Biochemist: A phenylalanine stands out in the largely polar, helical site on IS1181 transposase from Streptococcus pneumoniae. The target reads: MSRVRVQIMNQFHRKSHEYKAIKRYWKLIQQDSRKLSDKHFYRPTFRMHLTNKEILDKLLSYSQDLKHHYQLYQLLLFHFQNKEPEKFFELIEDNLKQVHPIFQTVFKTFLKDKENPNYSPQI

The starting nanobody, numbered sequentially, reads: DVQLVESGGGLVQPGGSLRLSCAASGRTFSTYIMGWFRQAPGKAREFVVAIFTGFTTPDAVSLEGRFTISRDNAKNTVYLQINSLRPEDTAVYYCASSSLVRLDDRIAPGDVNYWGQGTLVTVSS

Here is the predicted structure of the unmutated complex.
Amino acid sequence: MSRVRVQIMNQFHRKSHEYKAIKRYWKLIQQDSRKLSDKHFYRPTFRMHLTNKEILDKLLSYSQDLKHHYQLYQLLLFHFQNKEPEKFFELIEDNLKQVHPIFQTVFKTFLKDKENPNYSPQI
Amino acid sequence: DVQLVESGGGLVQPGGSLRLSCAASGRTFSTYIMGWFRQAPGKAREFVVAIFTGFTTPDAVSLEGRFTISRDNAKNTVYLQINSLRPEDTAVYYCASSSLVRLDDRIAPGDVNYWGQGTLVTVSS
């Protein structure tokens, strides 16, 4: 995750709104999307009243690489939490060539560790 | 093992609207992108629009122009709202699904895992 954060934030100038917003709200990207709060709060970063889901939607609009990572991460998290290892690895195998190169390294590690009979993936 | 069933096609007048539905059944959690293709008489099948059907995005995506795709994950269904219909929109509309999550939010025909049977939309006065 930290390599992914660095890669995404390097797409933006350090003083940009997008950089600051992604940096401030990075924890939303790591949360289970099904558990995001729907309560409105004023968000000084955006100068608007927004829910956490609305903040997330704005962040994902800033970068296609971030959006792509988020979608795959949430699907992996879903299959992991539901204890569906066959679907977890099928998702990785089907999408390996389409992910950003830094994610490919992480995915290849998951695939190699699948062959270990004692393996339990951590995401 | 996924079955896709389209509905909602029919005959409409120019300027009218239709809502197409595509219901997925079977092993739906291997279908992470769903979308629509269309094939006009004598032409190749062409991509129209797709939506991510995972757990992470809004239930509807508005497009420029006359087409809106939406989803209802509880029903494993996607919808295509077509407004201001023109005779050029006459085609068989096919639902498609893929397990490949692309950066550009499109489905290439070669990456389609499952096709629906198609539903005919005819636009004539």

Structural biologist: Its CDR1 and CDR2 loops meet that residue, target Phe78, while CDR3 lies along His68 and Asn95. Every structure and binding verdict here is computed, not measured.

Biochemist: Take L103P/P109L. In CDR3, Leu103 rests on target Gln64 and His68; Pro109 has no lasting contact. Is affinity likely to rise or fall?

Structural biologist: Likely to rise, making this the running best. Pro103 keeps both contacts and may stiffen the loop, though Leu109, still unengaged, could contribute.

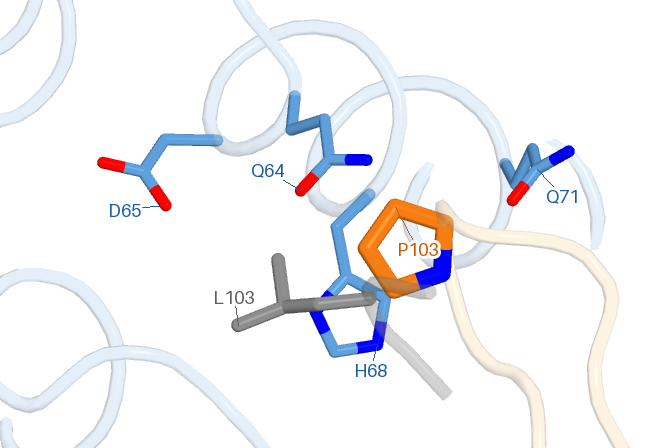
L103P near target Gln64 and His68, with the old side chain gray, the new orange and target residues blue. The close-ups each come from a single predicted structure, whose polar contacts are dashed; only those that persist from model to model count as bonds in the text.

Biochemist: Would R102N/D105S help engagement? Arg102 grazes target His68, Gln71 and Gln98; Asp105 salt-bridges Lys67.

Structural biologist: No, it should hinder it. No reliable pose emerges, perhaps because serine cannot pair charges with Lys67.

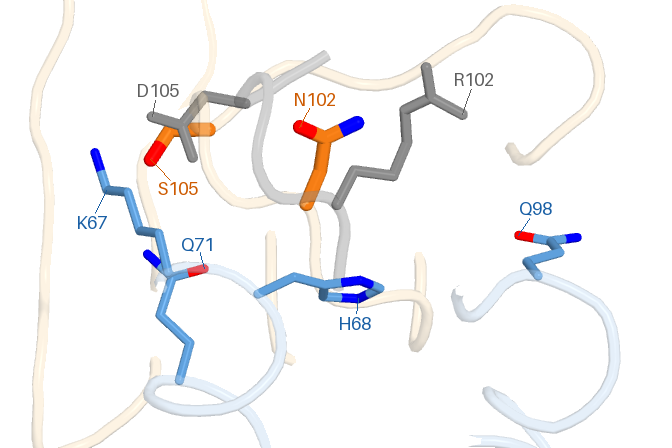
R102N/D105S beside target Lys67, His68, Gln71 and Gln98.

Biochemist: Would Y32Q/D59E/R102Y make the binder better? CDR1's Tyr32 touches target Leu75 and Leu91 and hydrogen-bonds to His79. CDR2's Asp59 is unengaged, and Arg102 marginal.

Structural biologist: Probably not; it looks far worse. The placement is too uncertain to single out a swap.

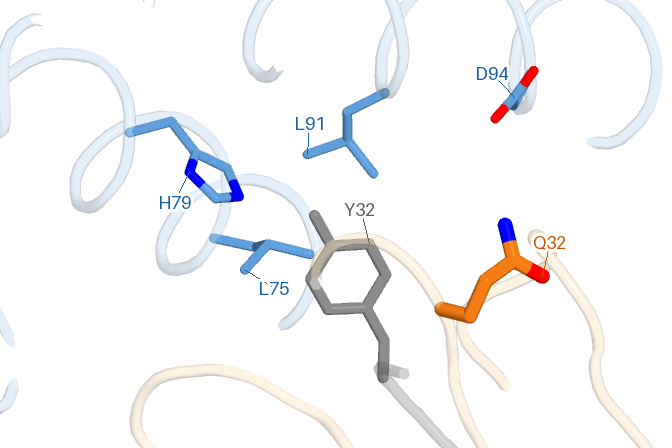
Y32Q among target Leu75, His79 and Leu91.

Biochemist: What about affinity with F29S/L100R? CDR1's Phe29 lies against target Phe78 and His79, CDR3's Leu100 against Asn95 and Gln98.

Structural biologist: A large gain is predicted, and this becomes the running best. Ser29 only brushes His79 and Lys87. Arg100 keeps Gln98 and hydrogen-bonds to Asp94's backbone, while binder Pro103 and Asp105 add contacts with Lys67 and Gln71. Arginine plausibly suits this polar patch, but either swap could be responsible.

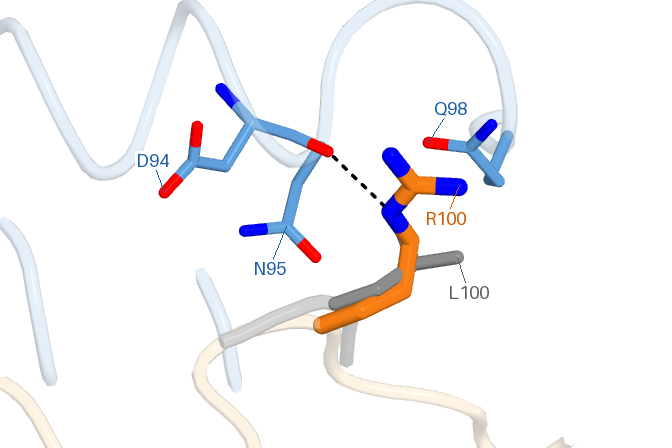
L100R beside target Asp94, Asn95 and Gln98.

Biochemist: Should F52N/R100H/P103D aid engagement? CDR2's Phe52 covers target Gln71 and Leu75, Arg100 holds Asp94, and Pro103 meets Gln64, Lys67 and His68.

Structural biologist: No, it should hinder it greatly, and no dependable pose appears. Losing two nonpolar surfaces and arginine's reach together may be too much.

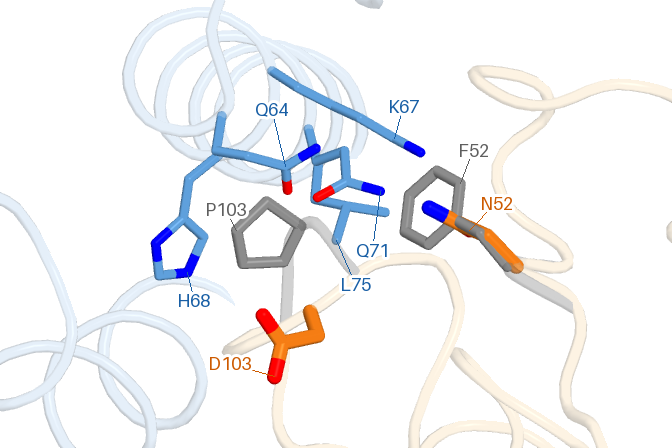
F52N/P103D laid onto the earlier pose, near target Lys67, His68, Gln71 and Leu75.

Biochemist: Is S30Q/Y32F/V101A an improvement? Ser30 skims target Lys87 and Glu90, and Tyr32 bonds to His79. Val101 touches Gln71 and Leu72, its backbone bonding to His68 and Asn95.

Structural biologist: Probably not; it looks far worse, with no trustworthy placement. Removing tyrosine's hydroxyl and trimming valine are both plausible costs.

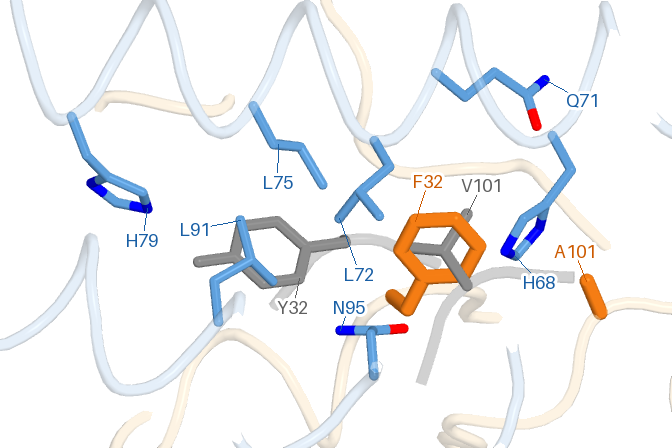
Y32F/V101A near target Gln71, Leu72, Leu75 and His79.

Biochemist: Does S29G/Y32Q/F55V gain or lose affinity? Ser29 is marginal, Tyr32 holds target His79 and both leucines, and CDR2's Phe55 leans on Arg34.

Structural biologist: Likely neither, so the running best stays. Gly29 remains marginal and Val55 shifts to Gln74 and Leu75. Gln32 keeps Leu91 and the His79 hydrogen bond, suggesting the ring is dispensable here.

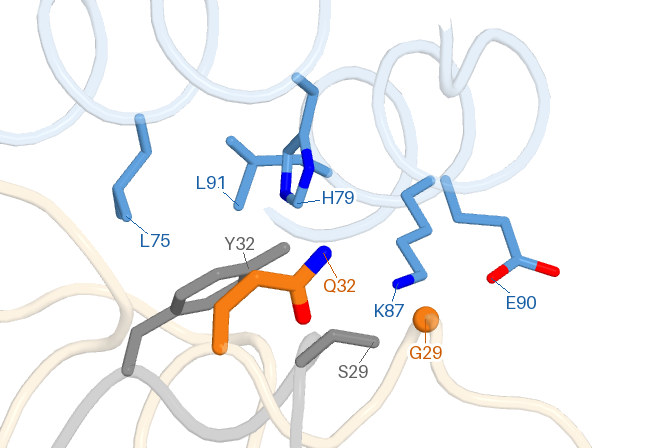
S29G/Y32Q near target His79, Lys87 and Leu91.

Biochemist: Would you expect R27T/S29F/S30M to help? CDR1's Arg27 sits near like-charged target Lys87, which both serines graze.

Structural biologist: No, engagement should suffer badly. Thr27 only skims Lys87, Phe29 finds no stable partner, and Met30 just reaches Leu75 and Phe78. The added hydrophobic bulk seems to go unused.

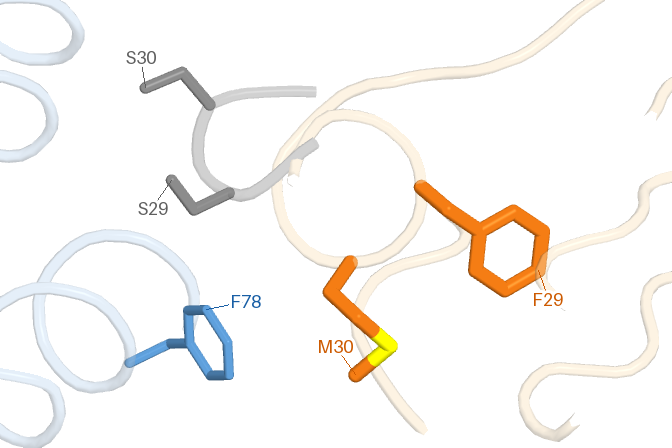
S29F/S30M near target Phe78, with the old binder laid onto the new pose.

Biochemist: Would S29D/R100L/P103L make it better? Ser29 brushes target Lys87, while Arg100 bonds to Asp94's backbone and Pro103's backbone to Lys67.

Structural biologist: Probably not; it looks far worse. Asp29 salt-bridges Lys87 and CDR2 gains contacts, but both those hydrogen bonds vanish, as do binder Ser99's to Asn95 and Asp105's to Gln71. CDR3's bonding apparently outweighs the gains.

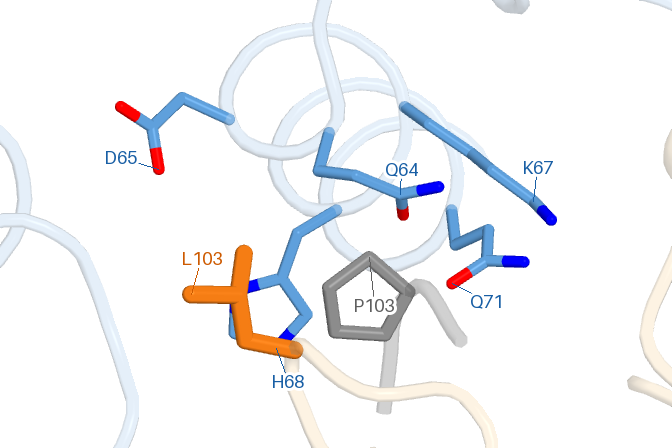
P103L beside target Gln64, Lys67 and His68.

Biochemist: How does affinity fare with S30R/I33T/F52L? Ser30 skims target Lys87 and Glu90, Ile33 has no steady partner, and Phe52 covers Gln71 and Leu75.

Structural biologist: It likely rises, and this is now the running best. Arg30 salt-bridges Glu90 and Asp94, and binder Arg27 also pairs with Glu90. Leu52 keeps only Gln71; Thr33 stays unengaged. Charge matching is the likeliest reason, though no swap is isolated.

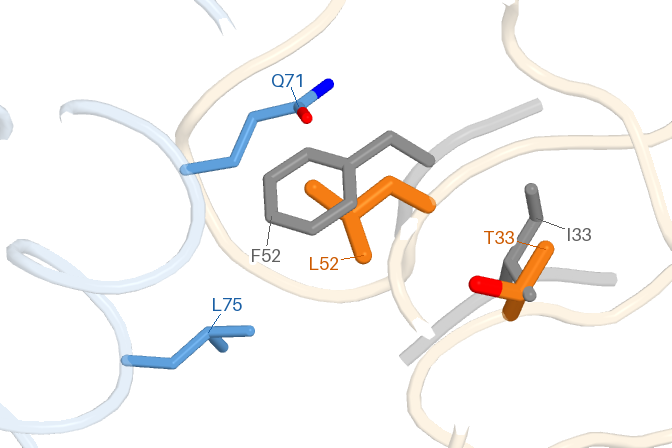
I33T/F52L with target Gln71 and Leu75.

Biochemist: Should S29A/D105K help engagement? Ser29 now touches target Lys87 and hydrogen-bonds to Glu90; Asp105 pairs with Lys67.

Structural biologist: No, it should hinder it severely. Ala29 disengages, binder Arg27 loses Glu90, and Lys105 hardly meets Lys67, which probably repels it. Binder Asp59 picks up Lys67, apparently without compensating.

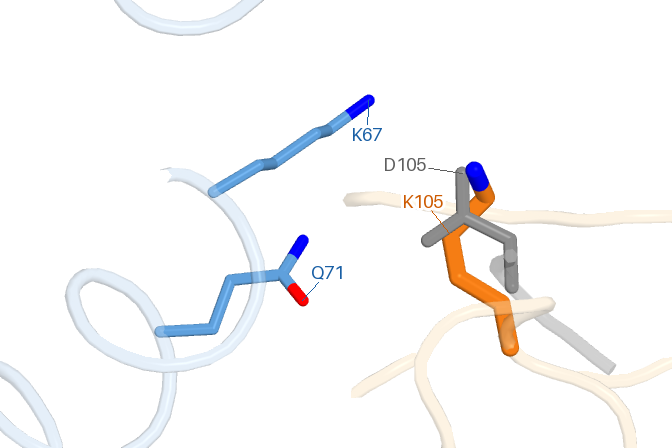
D105K beside target Lys67 and Gln71.

Biochemist: Is S29R/Y32N better? These replace the residues hydrogen-bonding to target Glu90 and His79.

Structural biologist: Probably not; it looks unchanged, so it is not kept. Arg29 salt-bridges Glu90, but binder Arg27 and Arg30 lose their bridges to it, seemingly an even trade. Asn32 retains Leu75 and the His79 bond.

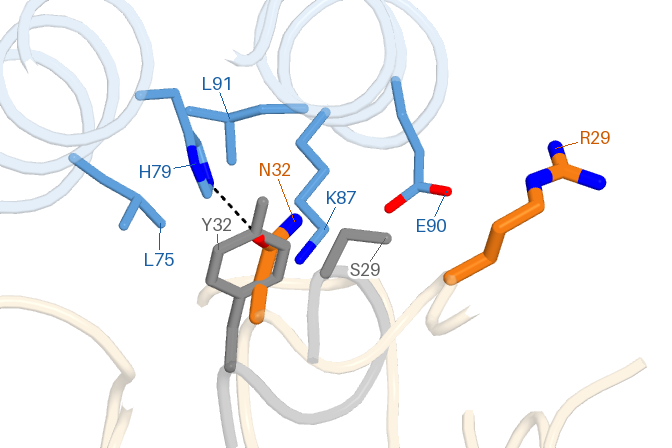
S29R/Y32N near target Leu75, His79 and Glu90.

Biochemist: Which way does affinity go with R27K/S99T? Arg27 pairs with target Glu90; Ser99 hydrogen-bonds to Asp94 and, through its backbone, Asn95.

Structural biologist: Likely down. Lys27 disengages and binder Ser29 loses its Glu90 bond. Thr99 keeps Asn95 and touches Asp94 without bonding. Even conservative swaps may upset hydrogen-bond geometry.

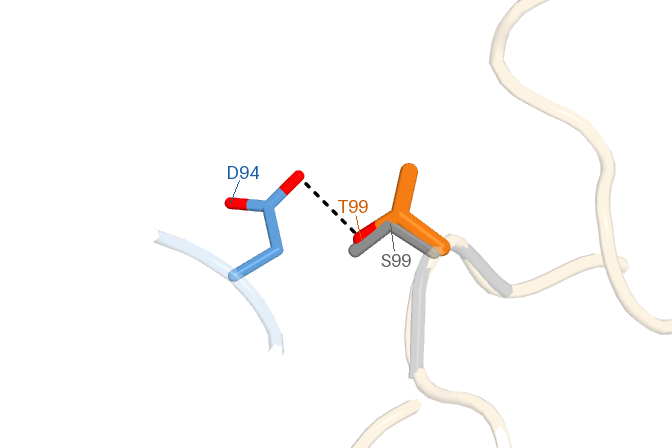
S99T beside target Asp94.

Biochemist: Would S29H/Y32L help? Ser29 contacts target Lys87 and Glu90; Tyr32 contacts Leu75, His79 and Leu91.

Structural biologist: No, it should hinder engagement. His29 preserves serine's contacts, whereas Leu32 loses His79 and only grazes the leucines. That points to position 32 needing a polar tip.

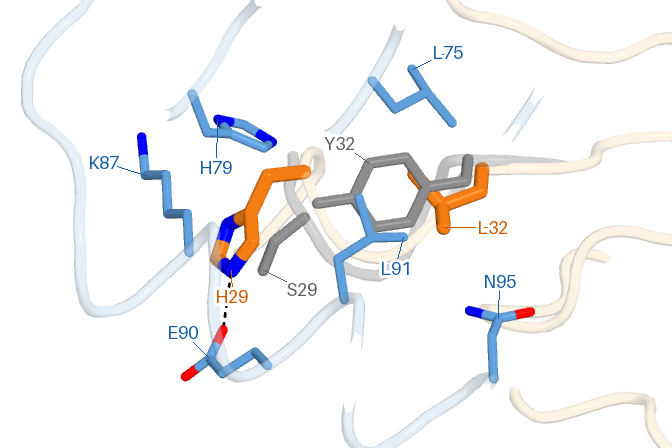
S29H/Y32L near target Leu75, His79, Glu90 and Leu91.

Biochemist: Would R27D/F55D improve the binder? Arg27 pairs with target Glu90, and Phe55 rests on Arg34 and Phe78.

Structural biologist: Probably not; it looks far worse. Neither aspartate engages, and binder Ser29, Tyr32 and Pro103 lose contacts. Glu90 may repel Asp27, and Asp55 offers Phe78 little nonpolar surface.

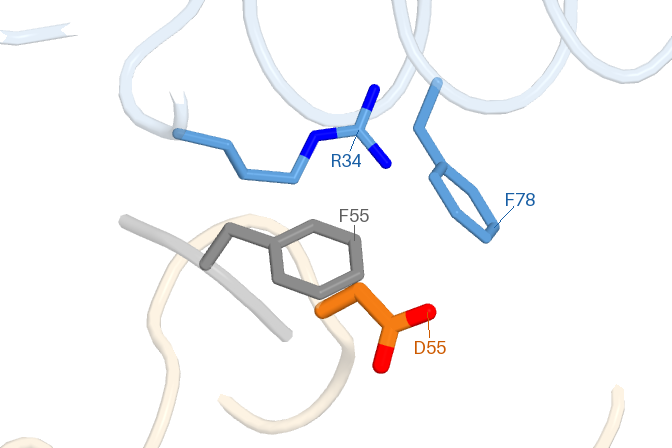
F55D near target Arg34 and Phe78, with the old binder laid onto the new pose.

Biochemist: Which candidate is best overall?

Structural biologist: The one carrying F29S/S30R/I33T/F52L/L100R/L103P/P109L. It is predicted to bind far better than the start, with moderate confidence in its interface: DVQLVESGGGLVQPGGSLRLSCAASGRTSRTYTMGWFRQAPGKAREFVVAILTGFTTPDAVSLEGRFTISRDNAKNTVYLQINSLRPEDTAVYYCASSSRVRPDDRIALGDVNYWGQGTLVTVSS

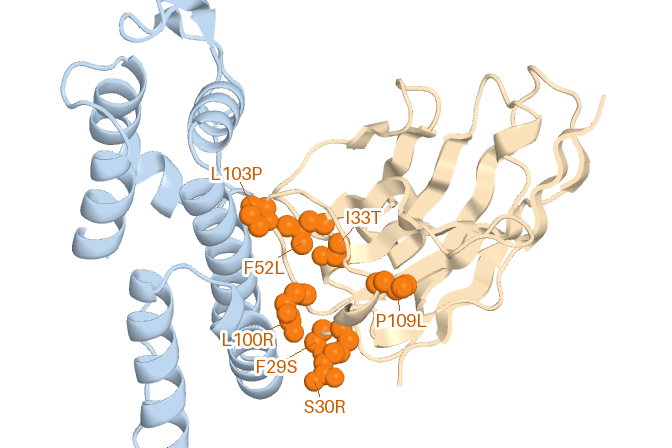
The final complex, target pale blue and binder pale orange, with side chains that differ from the start as orange spheres.

Biochemist: So what does this target want?

Structural biologist: With swaps always grouped, individual roles remain inferences. The predictions favor arginines at binder 27 and 30 facing target Glu90 and Asp94, Ser99 and Arg100 bonding to Asp94, and an acid at 105 opposite Lys67. Position 32 seems to need a hydrogen-bonding partner for His79: tyrosine, or possibly glutamine or asparagine. Serine suits 29, though that position tolerates variety. Nonpolar side chains fit at 52 and 55, with Val101 and Pro103 seating CDR3 along His68. The predictions disfavor reversed charges at 27 or 105, purely hydrophobic residues at 32, added greasy bulk at 29 and 30, and breaking CDR3's hydrogen bonds.